Fitting an antibody to a Wbl-type domain protein

The site on this actinomycete 4Fe-4S Wbl-type domain-containing protein posed a problem of mixed chemistry. Charged side chains lay among prolines, alanines and a methionine, so an antibody Fv had to cover nonpolar surface without burying charges unpaired. All structures and binding effects described here were computed, not measured.

Target: MRAPAKNPCGTCPYRTDVPAGVWHPEEYAKLPPFDRDTASQPPGLFLCHQQDQRVCAGWAGCHDMEESLGVRVAALTGVAEDVIEAVLDYVSPVPLFASGEEAARHGMSGVEEPPDPARKAIDNLTRKRQARLQREQDSDSTH

Starting Fv: VH: QVQLQQSRAELARPGASVKMSCKASGYTSTNNEIQWVKQRPGQALEWIGYIDLDDGETKNNQKFKDKATLTADKSSSTAYMQLSSLTSDDSAVYYCARFYRGRAYWGQGTTLTVSS VL: DIVLTQSPAILSVTPGDSVSLSCRASQSVDLYFHWYQQRSHESPRLLITYVWYAPSGIPSRFSGNGSGTDFTLNINSVETEDFGMYFCQQSLNGISTFGGGTKLEIK

A model of the two together, with the target as the first chain:
């Protein structure tokens, strides 16, 4: 488990400057539950879509992490103390939406007709995924 | 633009099998899951399962695991559903559907009539 | 399996009335919840997806709200074209179920 990056990633839905519609609707639906009271939140850390096993910086910056069920569960289940401290202390250097619901509503507004910046981001993510899958298949074919 | 064209109505005897098709056109390769739904006359919609046209992976409603077999032909962008051991309870309209970026696309339905 | 219970089963109204249709899930489906309209002899039509998102082309008189287990479809000022069947659907974890439906009919 890795601490949040200094900056939220370039496709982070919590950023007010990220274009709407980059993510599929199913992924935007994951954001509002983290706005609930602690006991009703999902019990896990929200992870970055682009960086494996890294806590999402936008998520950490958007919420009061002292009220996060996911952070409390992570602390009790052996996530490194320095990662927990980094999440609790995280402050975003860029503007974020006030809640996961606001972030999701913004993202959803572009899903049917993504603006050009979102289309470019979608194409880039698709190329990266296909290249990774090809490398994984090439590794498996040595069996 | 996105279209799902289903095969013609089927008439079958109890105990037989039928195979119906759903041909997809006019969409990208990024989400190719085809859903299957049953509806008997005057009844609710009932989810059967889905198949991914790219890799053939399926997920099925447990109720239909021994009734419906989902297959696909990637080269023709066609999904198939085979219904086996037919009974009169299998008489229904069967829809295929695709959900893509906040929209739903439905086929016109295939009517199956199972009669003695 | 997650069971969806729609109420009422039949709702008789006059055009111009505002109505609400209810759907209750047997366990939380978070926001993986959708509403469909089906007119006689037609394929279903998606009205609302992910609780509140209306696809383009859906009239603004349709709206959705709710969370977890309790969901509502609202129709402000019912029009004659709105009569027909309404179904709710959940899609949590890629496994879907539908409700039994609500028939919206003219009084």
């Amino acid at each position: 488990m890795r601490a949040p990056a200094k900056n939220p990633c370039g496709t982070c839905p919590y950023r007010t400057d990220v274009p709407a519609g980059v993510w599929h609707p199913e992924e935007y639906a994951k954001l509002p539950p983290f706005d609930r009271d602690t006991a009703s939140q999902p019990p896990g850390l929200f992870l970055c879509h682009q960086q494996d096993q890294r806590v999402c910086a936008g998520w950490a910056g958007c919420h009061d992490m002292e009220e996060s069920l996911g952070v409390r569960v992570a602390a009790l289940t052996g996530v490194a103390e320095d990662v927990i401290e980094a999440v609790l202390d995280y402050v975003s250097p860029v503007p974020l939406f006030a809640s996961g619901e606001e972030a999701a509503r913004h993202g959803m507004s572009g899903v049917e007709e993504p603006p050009d910046p979102a289309r470019k981001a979608i194409d880039n993510l698709t190329r990266k995924r296909q290249a990774r899958l090809q490398r994984e298949q090439d590794s498996d074919s040595t069996h | 633009q996105v279209q799902l064209q289903q095969s013609r109505a089927e008439l079958a005897r109890p105990g037989a099998s039928v195979k119906m098709s759903c041909k997809a056109s006019g969409y990208t390769s990024t989400n190719n899951e085809i859903q299957w739904v049953k509806q008997r006359p005057g009844q609710a919609l009932e989810w059967i399962g889905y198949i991914d046209l790219d890799d053939g992976e399926t997920k099925n409603n447990q109720k239909f695991k021994d009734k419906a077999t989902l297959t696909a032909d990637k080269s023709s962008s066609t999904a198939y559903m085979q219904l086996s051991s037919l009974t009169s309870d299998d008489s229904a309209v069967y829809y295929c559907a695709r959900f893509y970026r906040g929209r739903a696309y439905w086929g016109q339905g295939t009517t199956l009539t199972v009669s003695s | 399996d997650i069971v969806l219970t729609q109420s009422p089963a039949i709702l008789s109204v006059t055009p111009g009335d505002s109505v609400s249709l209810s759907c209750r899930a047997s366990q939380s489906v978070d926001l993986y919840f959708h509403w469909y309209q089906q007119r006689s002899h037609e394929s279903p039509r998606l009205l609302i997806t992910y609780v509140w998102y209306a696809p383009s082309g859906i009239p603004s008189r349709f709206s959705g709200n709710g969370s977890g287990t309790d969901f509502t479809l609202n129709i402000n000022s019912v029009e004659t074209e709105d009569f027909g069947m309404y179904f709710c659907q959940q899609s949590l974890n890629g496994i879907s179920t539908f409700g039994g439906g609500t028939k919206l009919e003219i009084k």

Numbering runs sequentially along each chain. Antibody residues carry the prefix VH or VL, and all others belong to the target. Each candidate was built on and compared with the baseline, the best design so far.

1. VL Y53→Q + VL A54→S was predicted to be advantageous and became the baseline. In CDR-L2, glutamine kept the tyrosine's packing on M108 but lost its contacts with V111 and E112, including a hydrogen bond. Serine, like alanine, only grazed E112. These contacts did not explain the gain.

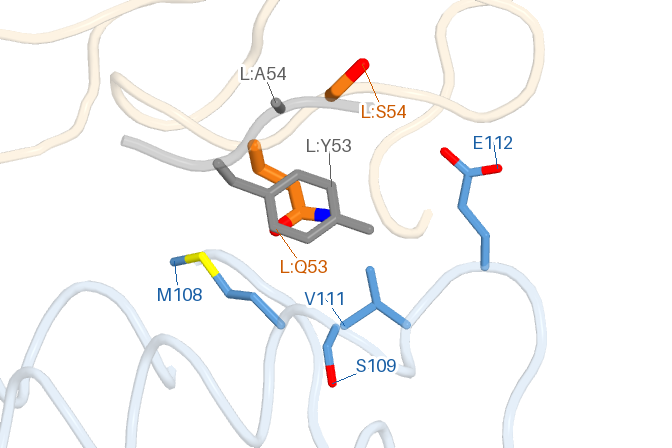
VL Y53→Q + VL A54→S near target M108, V111 and E112, with old side chains gray, new ones orange and target residues blue. In every panel, a dashed line is a polar contact in that particular model; only those that persist from model to model count as bonds in the text.

2. VH T30→N + VL Y32→N was predicted to be damaging. VH T30 in CDR-H1 had rested against R129, while VL Y32 in CDR-L1 had covered E26 and A29 and hydrogen-bonded to the E26 backbone. The asparagines retained only a faint touch on A29, suggesting that lost packing mattered.

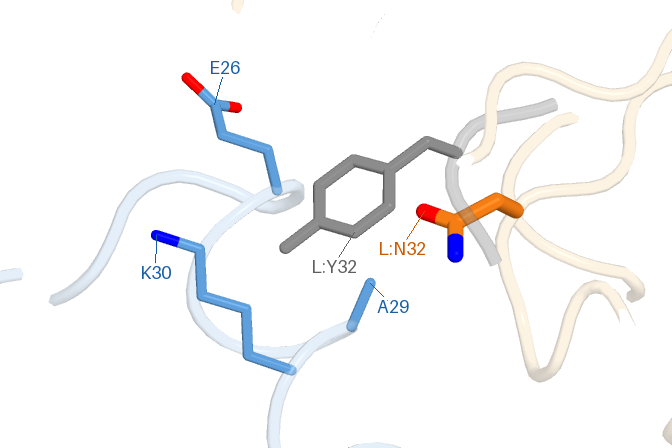
VL Y32→N beside target E26, A29 and K30.

3. For VH Y100→R + VL Y32→M, the prediction was severely damaging, with no reliable binding geometry. The pair removed aromatic rings from H24 and from E26 and A29. Flexible side chains may have replaced those flat surfaces poorly.

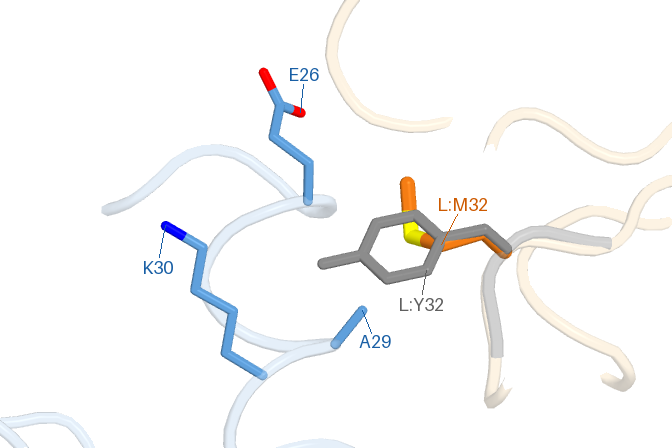
VL Y32→M laid onto the baseline pose, near target E26, A29 and K30.

4. VL S54→K + VL S56→T was predicted to be tolerated, leaving the baseline in place. Lysine barely reached E112 and formed no salt bridge. Threonine preserved the serine's backbone hydrogen bond to E112 and added another, without evident benefit.

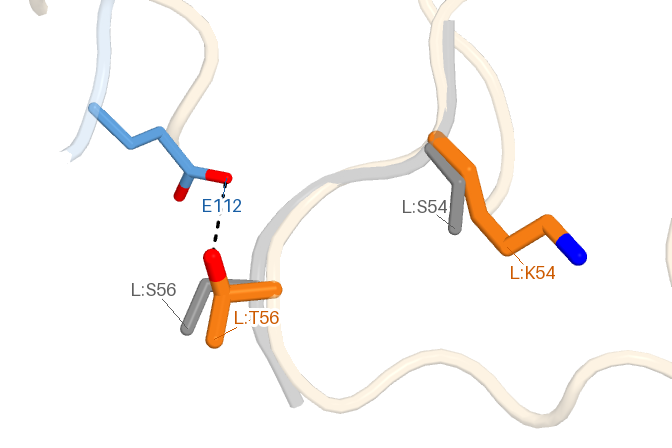
VL S54→K + VL S56→T beside target E112.

5. VH R101→A + VH G102→M + VL Y32→K was predicted to be damaging. Methionine gained packing on P25, M108 and V111, lysine formed a salt bridge with E26, and VL Y50 gained a hydrogen bond there. However, alanine surrendered the CDR-H3 arginine's hydrogen bonds to the G21 and V111 backbones, and lysine lacked the tyrosine's A29 contact. The losses apparently outweighed the gains.

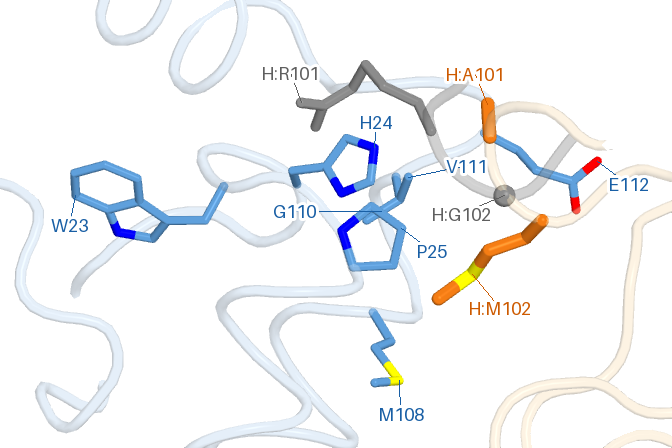
VH R101→A + VH G102→M among target H24, P25, M108 and V111.

6. A strongly damaging effect was predicted for VH T30→V + VH R101→T + VL D30→E, and the complex could not be placed with confidence. Threonine was probably too short to replace the arginine's hydrogen bonds. Glutamate kept the charge that paired VL D30 with R36, but changed its reach.

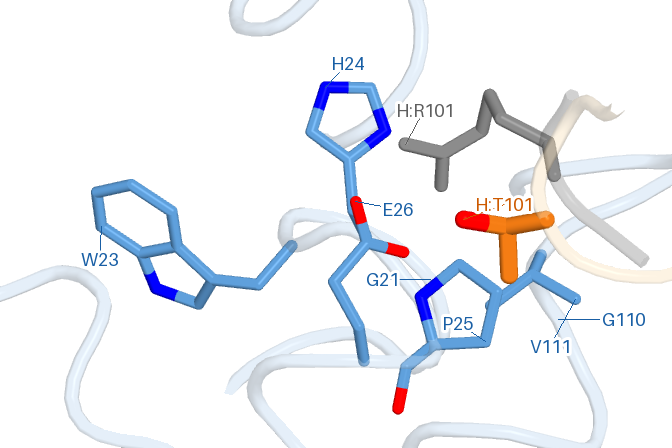
VH R101→T superimposed on the baseline pose, near target G21, H24 and V111.

7. VL L31→F + VL W52→F + VL Q53→Y was predicted to be damaging. VL F31 traded A29 for P33 while keeping P32, VL F52 added M108 to the R105 contact, and VL Y53 regained V111 and E112. The interface looked richer, so the contacts offered no clear explanation.

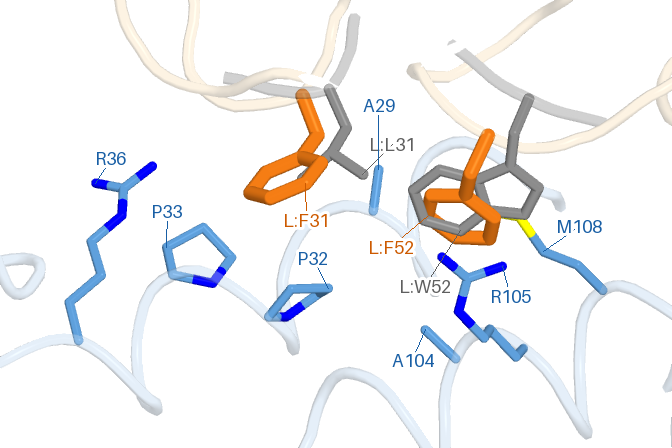
VL L31→F + VL W52→F near target A29, P32, P33, R105 and M108.

8. VH R101→A + VL Y32→H + VL S54→Y was predicted to be highly damaging, leaving the binding mode uncertain. It removed the arginine's backbone hydrogen bonds, shrank the ring over E26 and A29, and added bulk near E112. Their separate effects could not be resolved.

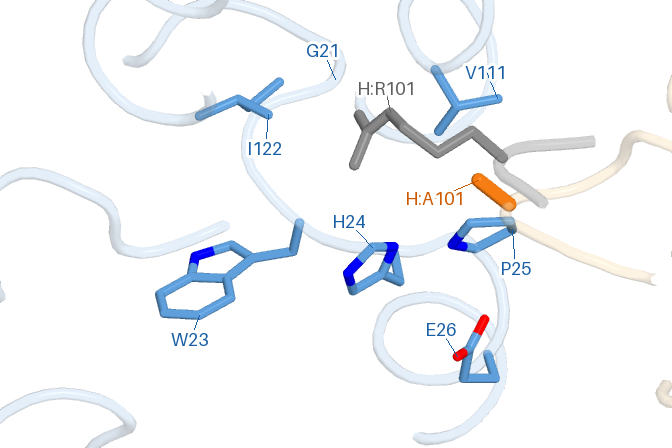
VH R101→A overlaid on the baseline pose, near target G21, H24 and V111.

9. With VH D54→G + VL Y32→F + VL W52→F, the predicted effect was severely damaging and no dependable pose emerged. Phenylalanine lacked the hydroxyl for bonding to E26 and offered R105 a smaller ring than tryptophan. VH D54 had made no steady target contact, although glycine might have loosened its CDR-H2 loop.

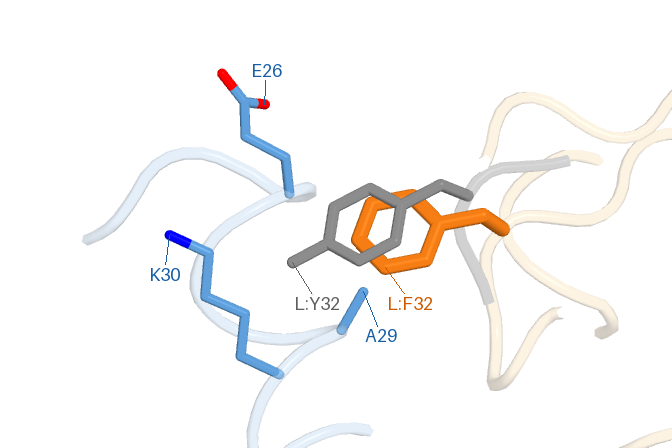
VL Y32→F beside target E26, A29 and K30.

10. VH Y100→H + VL Y32→S + VL Y50→F was predicted to be very damaging, and its placement was unresolved. Three contacting tyrosines changed together, including VL Y50, which had spanned P25, E26, A29 and M108. Serine removed the most surface, but could not be blamed alone.

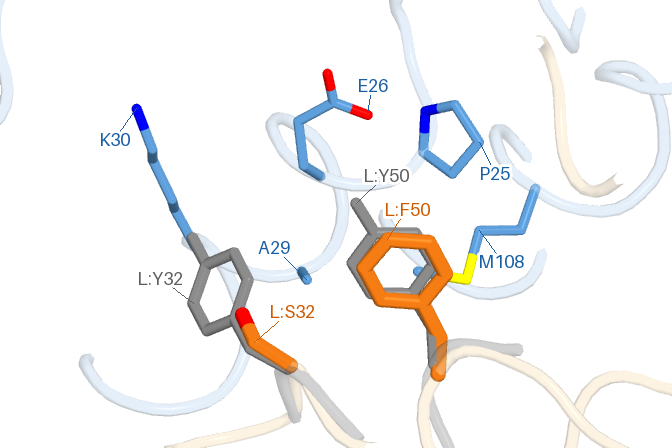
VL Y50→F + VL Y32→S near target P25, E26, A29 and M108.

11. The prediction for VL Y50→T + VL S54→G was strongly damaging, without a credible docked arrangement. Serine had scarcely touched the target, so the likelier cause was the loss of the tyrosine ring, which had bridged two helical segments that threonine could hardly span.

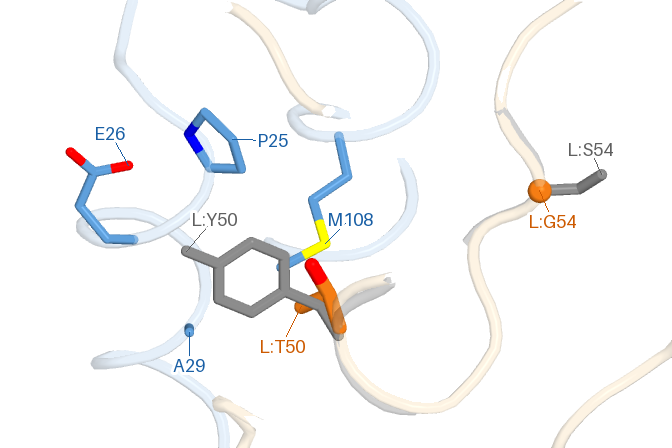
VL Y50→T + VL S54→G laid onto the baseline pose, near target P25, E26, A29 and M108.

12. VH D54→N + VL D30→L was predicted to be severely damaging and yielded no trustworthy pose. VL D30 had packed on P33 and paired with R36. Leucine could offer packing but no charge, a plausible liability, although VH D54 lost its charge too.

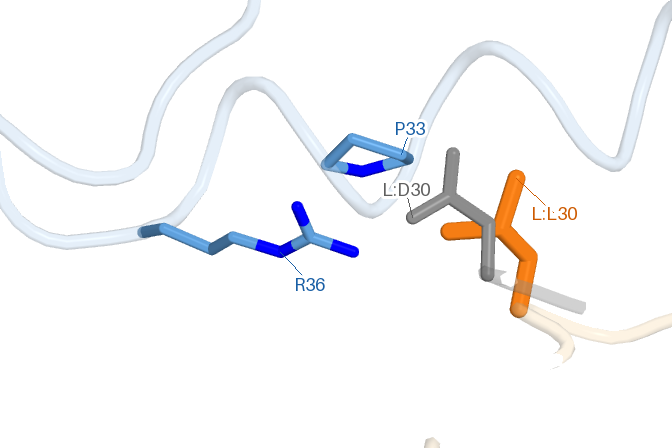
VL D30→L beside target P33 and R36.

13. VH D54→S + VL Y32→F + VL W52→F was also predicted to be highly damaging, again without a settled pose. Serine fared like the glycine of candidate 9, so glycine's flexibility was an insufficient explanation. Losing the aspartate or altering the rings facing E26 and R105 remained possible causes.

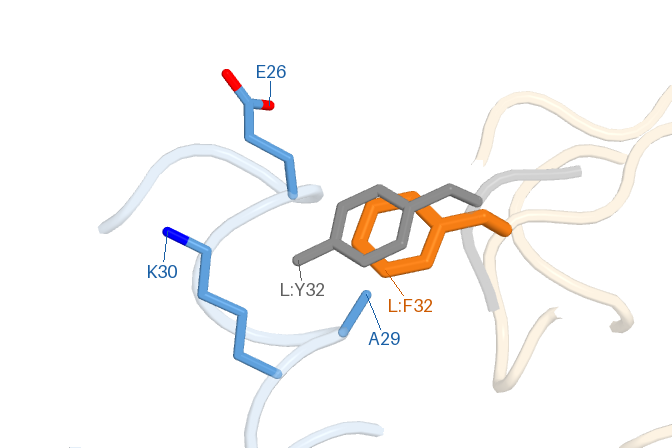
VL Y32→F near target E26, A29 and K30.

14. VH N31→Y + VH D55→L + VL L31→W was predicted to be advantageous and became the baseline. Leucine had covered A29 and P32, whereas VL W31 reached from P32 to E101, A104, R105 and M108. VH Y31 turned a glancing H24 contact into packing, VH L55 made no steady contact, and VH D54 gained a salt bridge with R129. Broader aromatic coverage probably contributed.

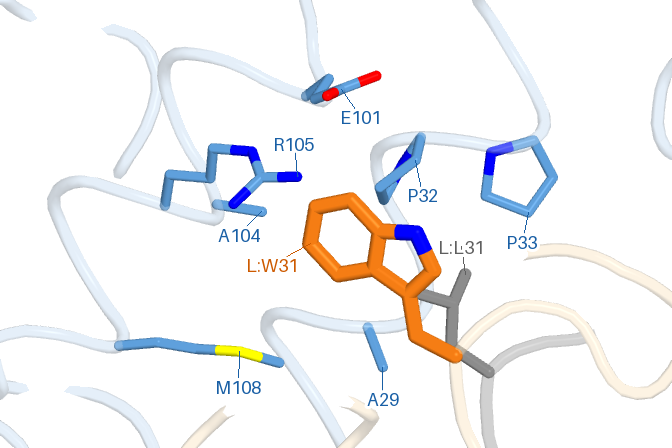
VL L31→W among target A29, P32, E101, A104, R105 and M108.

15. A severely damaging outcome was predicted for VH Y31→N + VL W31→L + VL W52→F. Asparagine lost H24, and leucine retreated to A29 and P32, while phenylalanine still packed on R105. This supported the value of one or both reverted aromatics, although the third mutation clouded the comparison.

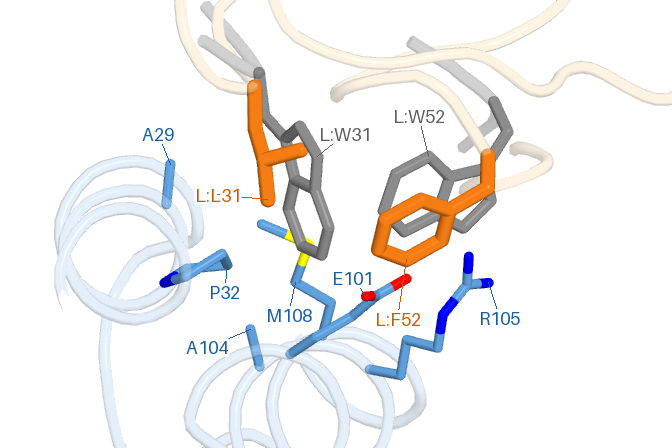
VL W31→L + VL W52→F near target A29, P32, A104 and R105.

16. VL Y32→F + VL W52→F + VL Q53→Y was predicted to be advantageous and became the baseline. VL F32 gave up the hydrogen bond but still covered E26 and A29, and VL F52 kept R105. VL Y53 restored packing on V111 and E112 and the E112 hydrogen bond. Elsewhere, VH T30 met T126 and VL D30 met P33, while VL W31 lost M108. Each mutation had appeared in a damaging candidate, so their effects probably depended on accompanying residues, perhaps VL W31.

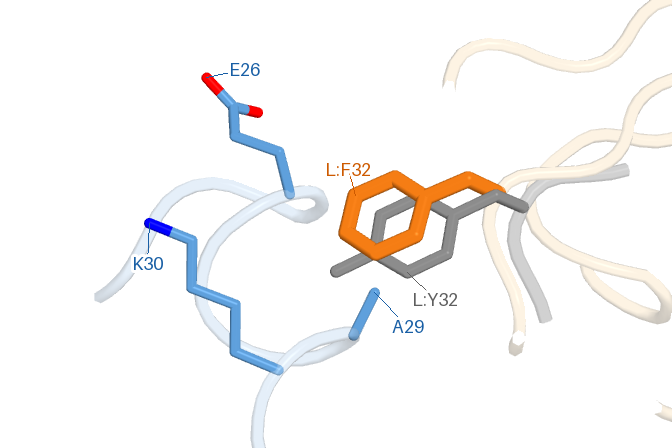
VL Y32→F against target E26 and A29, with K30 nearby.

17. VH D54→S + VH Y100→D + VH R101→L was predicted to be strongly damaging. Serine lost a faint Q130 contact, aspartate abandoned H24, and leucine merely brushed the target, unable to supply the arginine's hydrogen bonds. VH T30 also left T126. New VL F52 packing on M108 apparently could not offset the weakened CDR-H3 contacts.

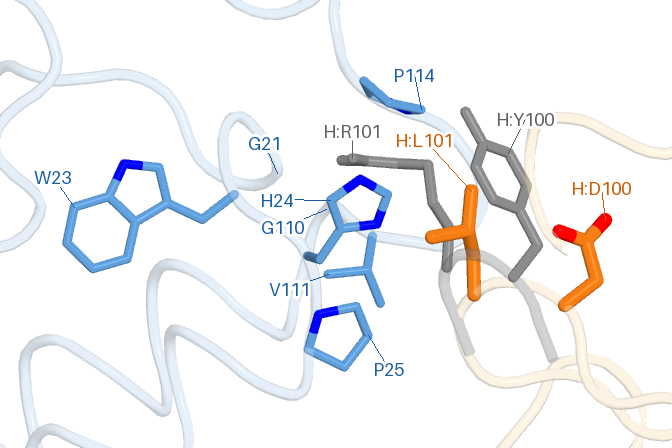
VH R101→L + VH Y100→D near target G21, H24, P25 and V111.

Candidate 16 was the best overall, with a confidently modelled interface and a large predicted advantage over the start.

Final Fv: VH: QVQLQQSRAELARPGASVKMSCKASGYTSTYNEIQWVKQRPGQALEWIGYIDLDLGETKNNQKFKDKATLTADKSSSTAYMQLSSLTSDDSAVYYCARFYRGRAYWGQGTTLTVSS VL: DIVLTQSPAILSVTPGDSVSLSCRASQSVDWFFHWYQQRSHESPRLLITYVFYSPSGIPSRFSGNGSGTDFTLNINSVETEDFGMYFCQQSLNGISTFGGGTKLEIK

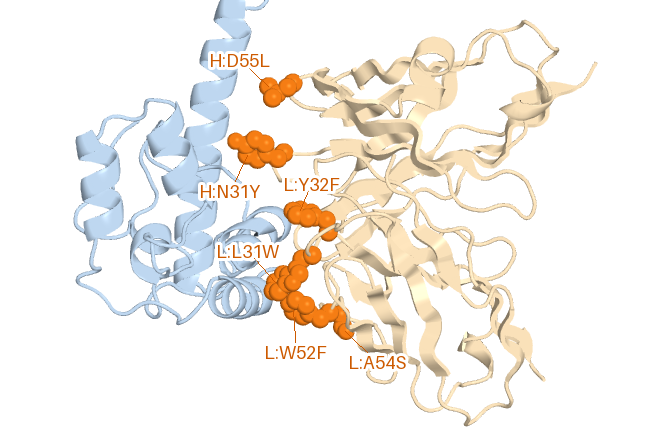
The final complex, with the target pale blue, the antibody pale orange and side chains differing from the start as orange spheres.

The predictions favored aromatic coverage of the target's helices: tryptophan at VL 31 across A29, P32, E101 and A104, tyrosine at VL 50 across P25, E26, A29 and M108, and tyrosine at VH 100 on H24. Phenylalanine sufficed at VL 32 and VL 52, but only in the final combination, where VL Y53 covered M108, V111 and E112. VH T30 and VH L55 added peripheral packing on T126 and L133.

They also favored specific polar partners around this packing. VH R101 bonded to the G21 and V111 backbones, VL D30 paired with R36, and VH R103 paired with E112, which also received hydrogen bonds from VL Y53 and VL S56, where threonine was tolerated.

The changes to avoid, by these predictions, were shortening VH R101, replacing VL D30 or VH D54, and putting small or nonaromatic side chains at VL 32, VL 50 or VH 100. Because mutations always came in groups, these preferences remained inferences, and additional contacts alone did not reliably improve predicted binding.